Scientist: Which surface of the target, an HxlR family transcriptional regulator from the Bacteroidota/Chlorobiota group, does this 64-residue minibinder cover?

The target is: MDTTKNISNPYTVTECKTFILPVRDVIDLLGGKWRLPIIIALSFKNHRFKELERQIEGITPRMLSKVLKDLEINGLVNRDVFKTTPITVEYSLTDYGKSLDKVIETVREWGLTHRQKIINK

The starting binder is: SPDEEADAIIRELFRGHRRVLREARRRAREVAGSEDEQKLIVLAAAVAYLIKVLDVRRAFNASQ

In silico complex, binder last:
């Protein structure tokens, strides 16, 4: 448990950890320069490394490799190696990676409904 | 072909995303008083753009 320096409520610091840090993790994911474009591309179809490099203008191969590795470690992207000639490596979204759609869909649906209520006063 | 159509759509979405986030970052630097405020402005732009992506992808999938 954190410090006891909160003015009136010891649960305030616990509430910050419970609610604020997970939101910051989402902000860091969605606000990234490279991670979100890669997720978007993979949401349409699987890609090979060079296809992603070509679609995401300005990314270097080194940066693309770093970001794909990060996404793989965090469970958002799969990396599959196929023993073809030459060897084929293909990237895809995991089920967890695809679940981001549900979050965005909820925001969209609720926002459209709420805006209609505001406009129709 | 479906792959060629998807590639074109993804490229257009990437260019739009890049423009939207570049503008959001520029605006955030102009108006935000803190780093957290800057991040929130950029996040709002990213979420709005993702809503567009969902609509575009649905339309593409429905056309297949």
């Amino acid at each position: 448990m954190d410090t006891t320096k909160n003015i009136s409520n010891p649960y305030t610091v616990t509430e910050c950890k419970t609610f604020i840090l997970p939101v910051r993790d989402v902000i860091d994911l969605l606000g990234g320069k490279w991670r979100l474009p890669i997720i978007i591309a993979l949401s349409f179809k699987n890609h090979r490394f060079k296809e992603l490099e070509r679609q995401i203008e300005g990314i270097t191969p080194r940066m693309l490799s770093k970001v794909l590795k990060d996404l793989e470690i965090n469970g958002l992207v799969n990396r599959d190696v196929f023993k073809t000639t030459p060897i084929t490596v293909e990237y895809s979204l995991t089920d967890y990676g695809k679940s981001l759609d549900k979050v965005i869909e909820t925001v969209r649906e609720w926002g459209l409904t709420h805006r209609q209520k505001i406009i129709n006063k | 072909s479906p792959d060629e159509e998807a590639d074109a759509i993804i490229r257009e979405l990437f260019r739009g995303h890049r423009r939207v986030l570049r503008e959001a970052r520029r605006r955030a630097r102009e108006v935000a008083g803190s780093e957290d405020e800057q991040k929130l402005i950029v996040l709002a732009a990213a979420v709005a753009y993702l809503i567009k992506v969902l609509d575009v992808r649905r339309a593409f999938n429905a056309s297949q």

Colleague: Two binder helices cover a largely hydrophobic patch that includes target Ile27, Leu30, Pro37, Ile40, Phe44 and Ile104, bordered by charged side chains. The structures are computed, as is every verdict on whether a substitution helps, harms or leaves binding alone; nothing is measured.

Scientist: What happens with Phe14Leu and His17Trp together, in the binder's first helix?

Colleague: The modelled interaction gets weaker. Phe14 originally rests against target Pro37, Ile56 and Glu57, and His17 also meets Pro37. The variant cannot be placed reliably. Shrinking one side chain while enlarging its neighbour may spoil the fit, but neither can be blamed alone.

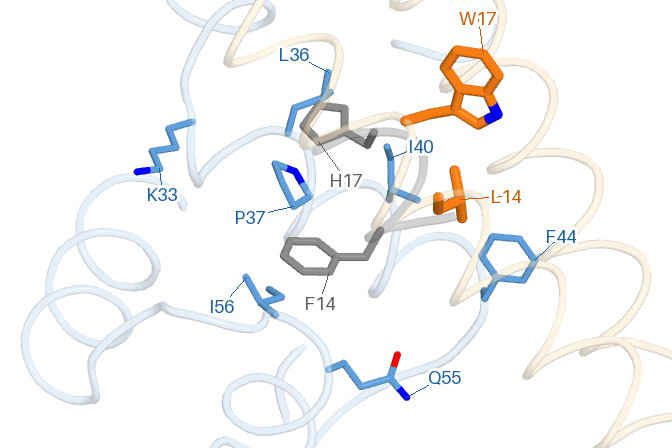
Phe14Leu and His17Trp are overlaid on the earlier pose, with old side chains gray, new ones orange, and target residues including Pro37 and Ile56 blue. Here and below, any dashes link polar atoms that lie close in one sampled model; the text follows the consensus of the predictions, so the two can differ.

Scientist: And Ile51Val, in the second helix?

Colleague: The modelled interaction stays about the same. Either side chain lies against target Arg108, so isoleucine's extra carbon seems to add little. The starting design stays.

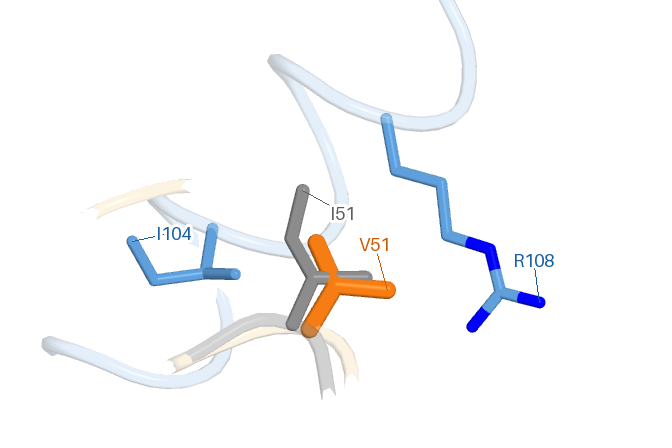
Ile51Val is shown with target Ile104 and Arg108.

Scientist: What about Arg11Leu, in the first helix?

Colleague: That weakens the modelled interaction. Arg11 donates a hydrogen bond to the backbone of target Arg54, which a leucine side chain cannot do. That may explain the loss, though the variant's position is uncertain.

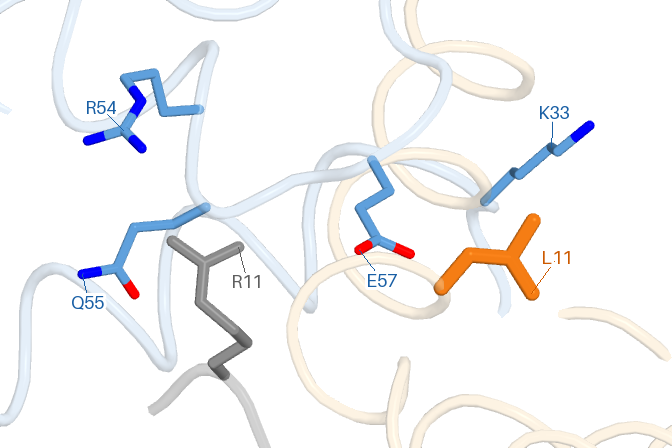
Arg11Leu is overlaid on the earlier pose near target Arg54, Gln55 and Glu57.

Scientist: How does Arg57Asn, in the second helix, fare?

Colleague: The modelled interaction weakens. Arg57 lies against target Ser43 and Phe44, hydrogen-bonds to that serine and forms a salt bridge with target Asp101. No dependable pose emerges with asparagine, which is neutral and probably too short to span these partners.

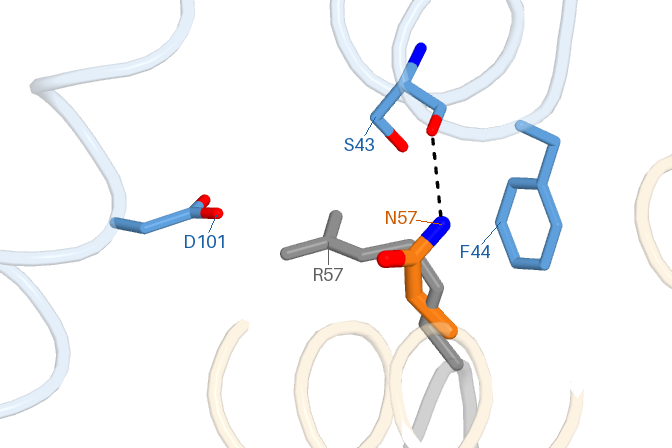
Arg57Asn appears with target Ser43, Phe44 and Asp101.

Scientist: And next door, Arg58Val?

Colleague: The modelled interaction is essentially unchanged. Arg58 pairs with target Glu105 but also sits near the positive target Arg108, while valine makes no lasting contact. Losing an attraction and a repulsion together may even out. The start remains the best design so far.

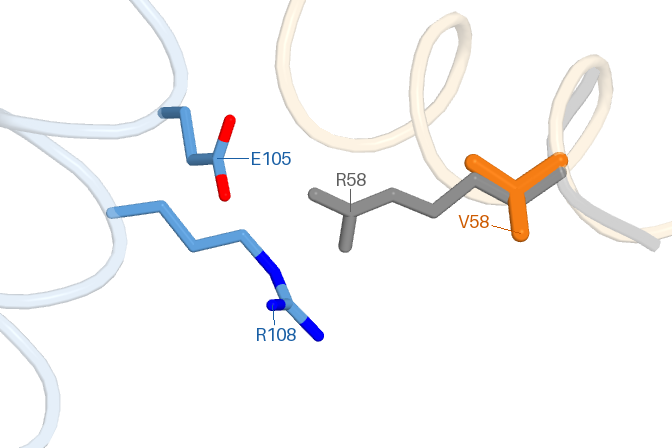
Arg58Val is drawn beside target Glu105 and Arg108.

Scientist: What comes of Arg18Met in the first helix with Glu37Gly in the second?

Colleague: The modelled interaction gets stronger, and both carry forward. Arg18's hydrogen bond to the backbone of target Glu57 gives way to methionine resting on target Lys33, whose hydrocarbon stem can suit a nonpolar partner. Binder position 37 has no persistent target contact before or after, but the two effects cannot be separated.

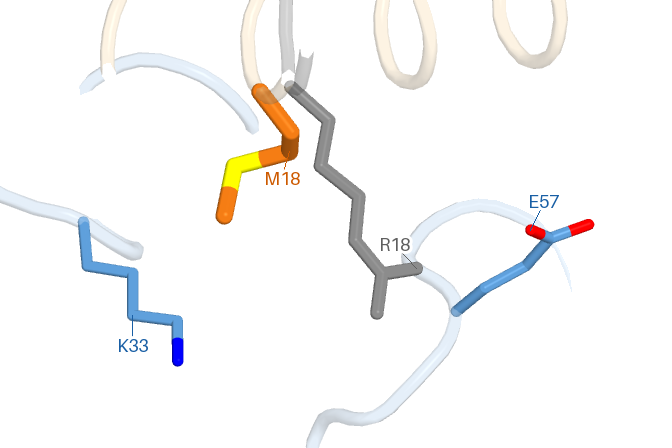
Arg18Met is shown with target Lys33 and Glu57.

Scientist: On that background, what about Asp7Leu and Leu54Asn, one in each helix?

Colleague: The modelled interaction becomes much weaker, with no reliable placement. Asp7 forms a salt bridge with target Lys45 and a hydrogen bond with target Gln55, while Leu54 nestles among target Asp101, Ile104 and Glu105. A polar site turns greasy and a packing site turns polar, so either substitution could be responsible.

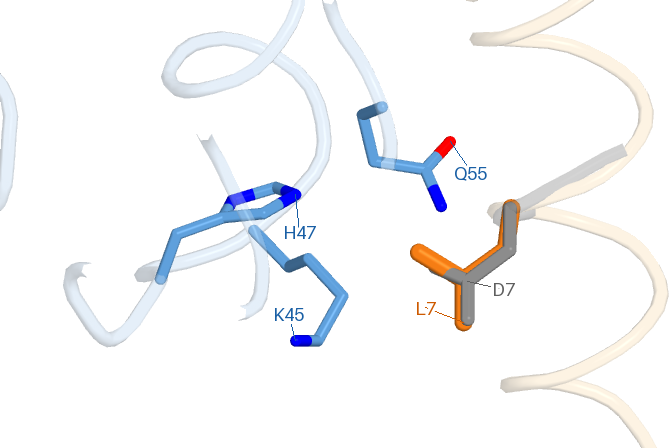
Asp7Leu appears with target Lys45, His47 and Gln55.

Scientist: What does Asp55Pro do in the second helix?

Colleague: It sharply weakens the modelled interaction and leaves the binder's position unresolved. Proline cannot replace Asp55's salt bridge to target Arg108 and, lacking a backbone amide hydrogen, probably disturbs the helix too.

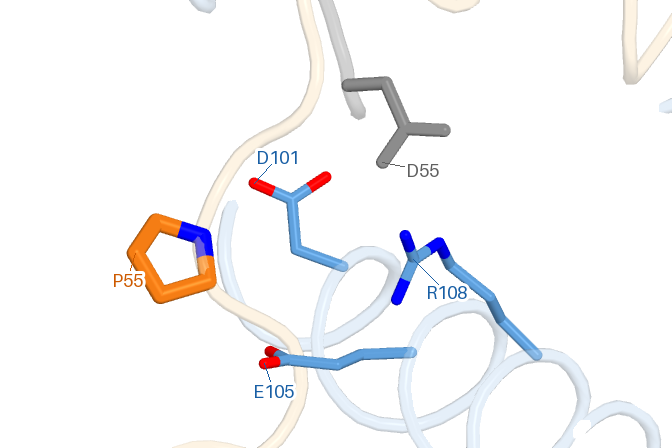
Asp55Pro is overlaid on the earlier pose near target Asp101, Glu105 and Arg108.

Scientist: And Asp7Asn with Ile10Leu, both in the first helix?

Colleague: The modelled interaction holds about steady. Asn7 hydrogen-bonds to target Lys45 in place of the salt bridge, and still touches target Gln55 without bonding to it. Leu10 keeps target Ala41 and Phe44 but trades Gln55 for Ile40, while binder Asp3 and Ala6 gain contact with Lys45. These shifts may offset one another, and neither substitution is kept.

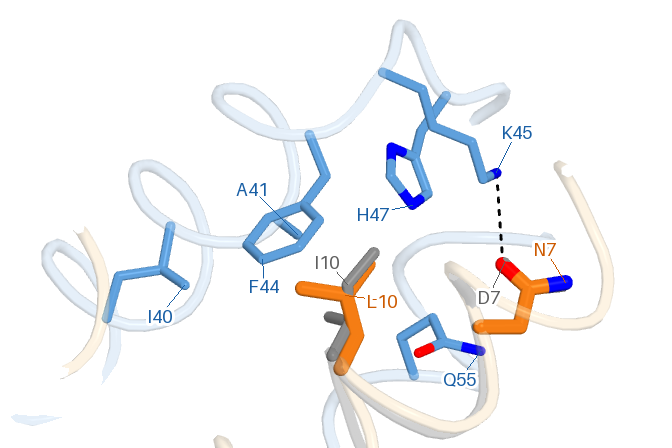
Asp7Asn and Ile10Leu are shown with target Ile40, Ala41, Phe44, Lys45 and Gln55.

Scientist: What happens with Arg57Trp?

Colleague: The modelled interaction gets far weaker, and no trustworthy pose results. Tryptophan offers a broad packing surface, but it cannot form arginine's salt bridge with target Asp101, and its rigid ring may fit poorly beside target Ser43 and Phe44.

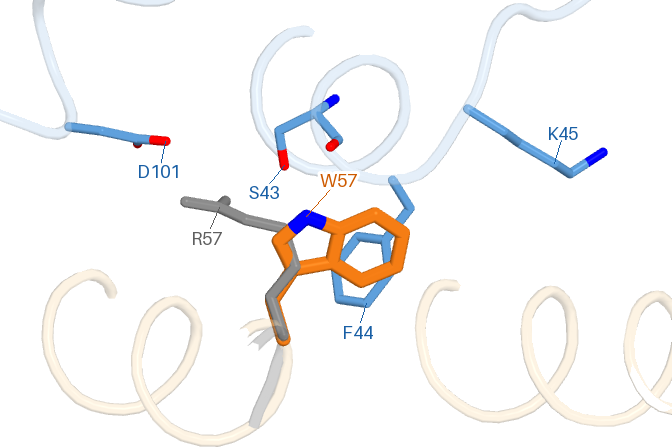
Arg57Trp is overlaid on the earlier pose beside target Ser43, Phe44 and Asp101.

Scientist: How about Leu54Tyr?

Colleague: This gives a weaker modelled interaction. Tyrosine keeps target Ile104 and Glu105 but meets Arg108 instead of Asp101, and binder His17 gains a hydrogen bond to the backbone of target Gly32. Despite these new contacts, the larger ring seems to fit less well than leucine.

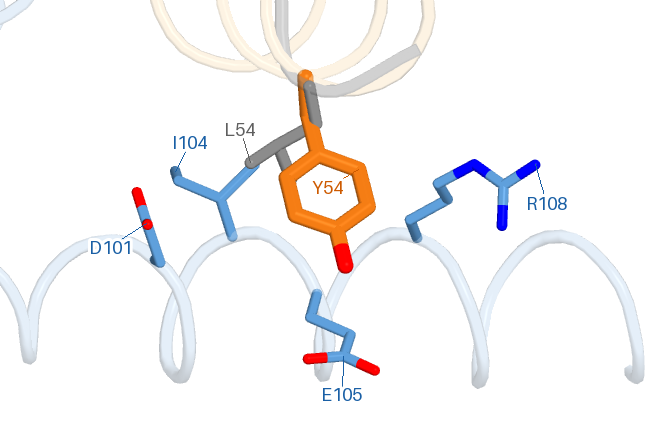
Leu54Tyr is drawn among target Asp101, Ile104, Glu105 and Arg108.

Scientist: And Ala46Ile, in the second helix?

Colleague: The modelled interaction gets much stronger, making this the best design so far. Both residues touch target Leu30. The larger, branched isoleucine probably fills space that alanine leaves open, burying more of the same hydrophobic partner.

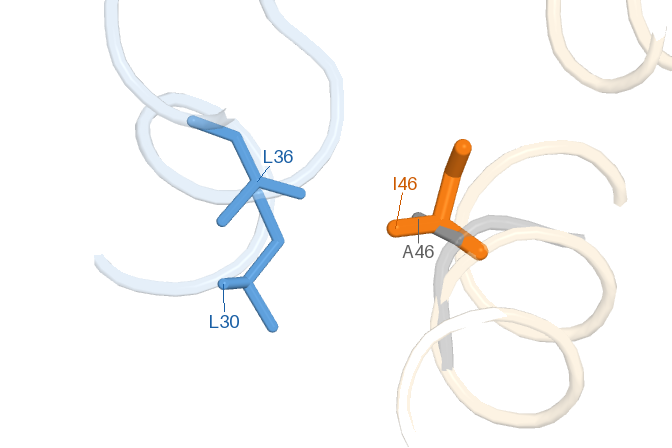
Ala46Ile appears with target Leu30 and Leu36.

Scientist: What does Arg57Thr do to that design?

Colleague: It makes the modelled interaction much weaker. Threonine still touches target Phe44 but loses Ser43 and Asp101. Binder Leu50 also loses target Leu30 and Ile40, and binder Leu54 loses target Ile104. Together with the asparagine and tryptophan variants, this suggests that arginine's reach and charge help seat the second helix.

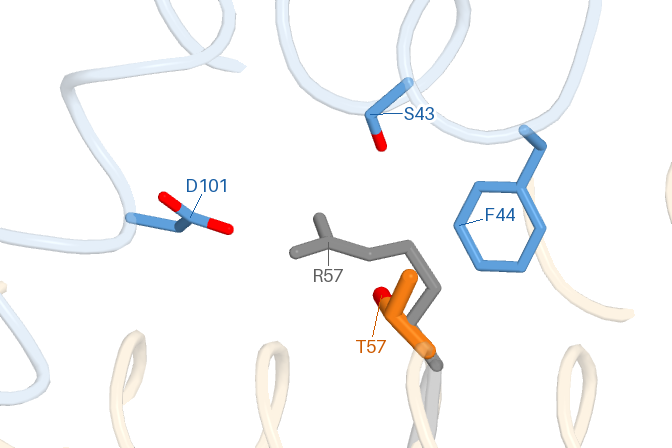
Arg57Thr is shown with target Ser43, Phe44 and Asp101.

Scientist: What about Ala28Gly, in the first helix?

Colleague: The modelled interaction strengthens, so the glycine is kept. Neither residue makes sustained contact with the target, and the contacts do not explain the gain.

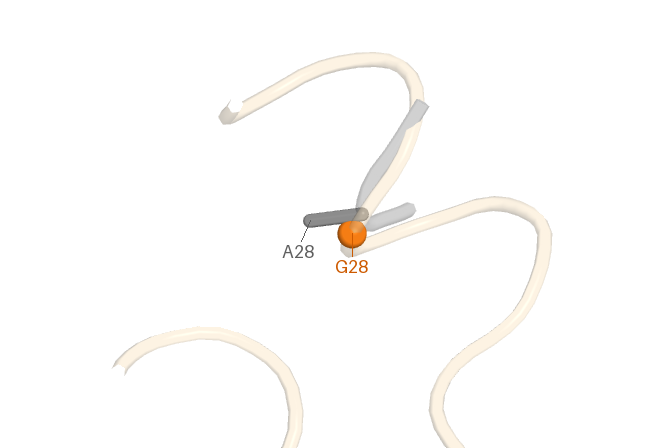
Ala28Gly is shown with no target residue near enough to draw.

Scientist: And Tyr49Phe, in the second helix?

Colleague: The result is a stronger modelled interaction, and this substitution carries forward too. Tyrosine has no stable target contact, whereas phenylalanine just grazes target Ile40. Meanwhile, binder His17 gains target Lys33 and loses both target Leu36 and its hydrogen bond to the Gly32 backbone. Dropping the hydroxyl may suit the nonpolar surroundings, though so light a touch is thin evidence.

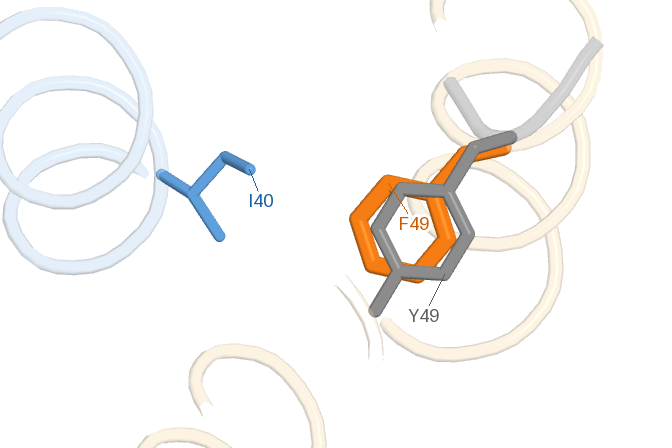
Tyr49Phe is drawn beside target Ile40.

Scientist: How does Leu43Glu, in the same helix, fare?

Colleague: The modelled interaction weakens greatly, and the binder cannot be placed with confidence. Leu43 covers target Ile27 and Leu30, where burying a negative charge would probably be costly.

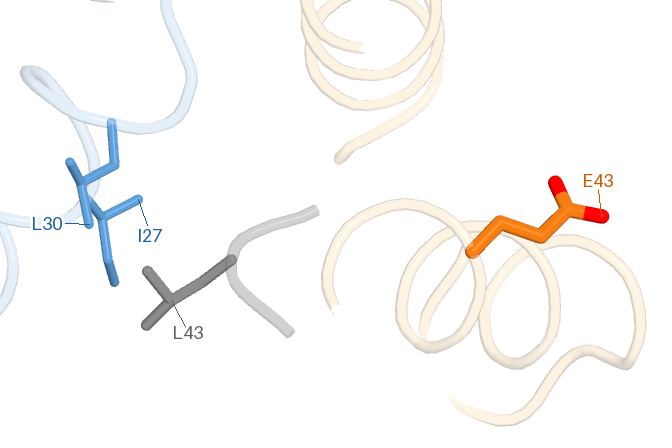
Leu43Glu is overlaid on the earlier pose near target Ile27 and Leu30.

Scientist: Which design ranks best overall?

Colleague: The one combining Arg18Met, Ala28Gly, Glu37Gly, Ala46Ile and Tyr49Phe. Its modelled interaction is much stronger than that of the start, and its interface is confidently predicted.

Its sequence is: SPDEEADAIIRELFRGHMRVLREARRRGREVAGSEDGQKLIVLAAIVAFLIKVLDVRRAFNASQ

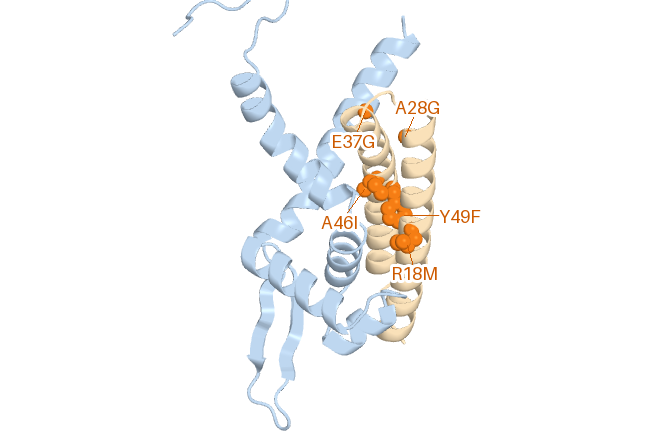
The whole complex shows the target in pale blue and the binder in pale orange, with side chains that differ from the start as orange spheres.

Scientist: So what does this target want from a binder?

Colleague: The predictions favor a closely fitted hydrophobic centre. On the second helix, binder Leu43, Ile46, Leu50, Val53 and Leu54 cover target Ile27, Leu30, Leu36, Ile40 and Ile104, with isoleucine much preferred to alanine at 46 and, nearby, phenylalanine preferred to tyrosine at 49. On the first helix, binder Ile10 meets target Phe44, binder Phe14 and His17 cover target Pro37, and binder Met18 reaches target Lys33.

Around that centre, they favor arginine at binder position 57 to reach target Ser43 and Asp101, and arginine over leucine at 11. The best design also keeps binder Asp55 facing target Arg108 and a polar residue at 7 facing target Lys45. Binder positions 51 and 58 tolerate valine.

They argue against a negative charge at binder position 43, tyrosine at 54, proline at 55, and either short or bulky neutral replacements at 57. Leucine at 14 with tryptophan at 17, and leucine at 7 with asparagine at 54, are disfavored as pairs.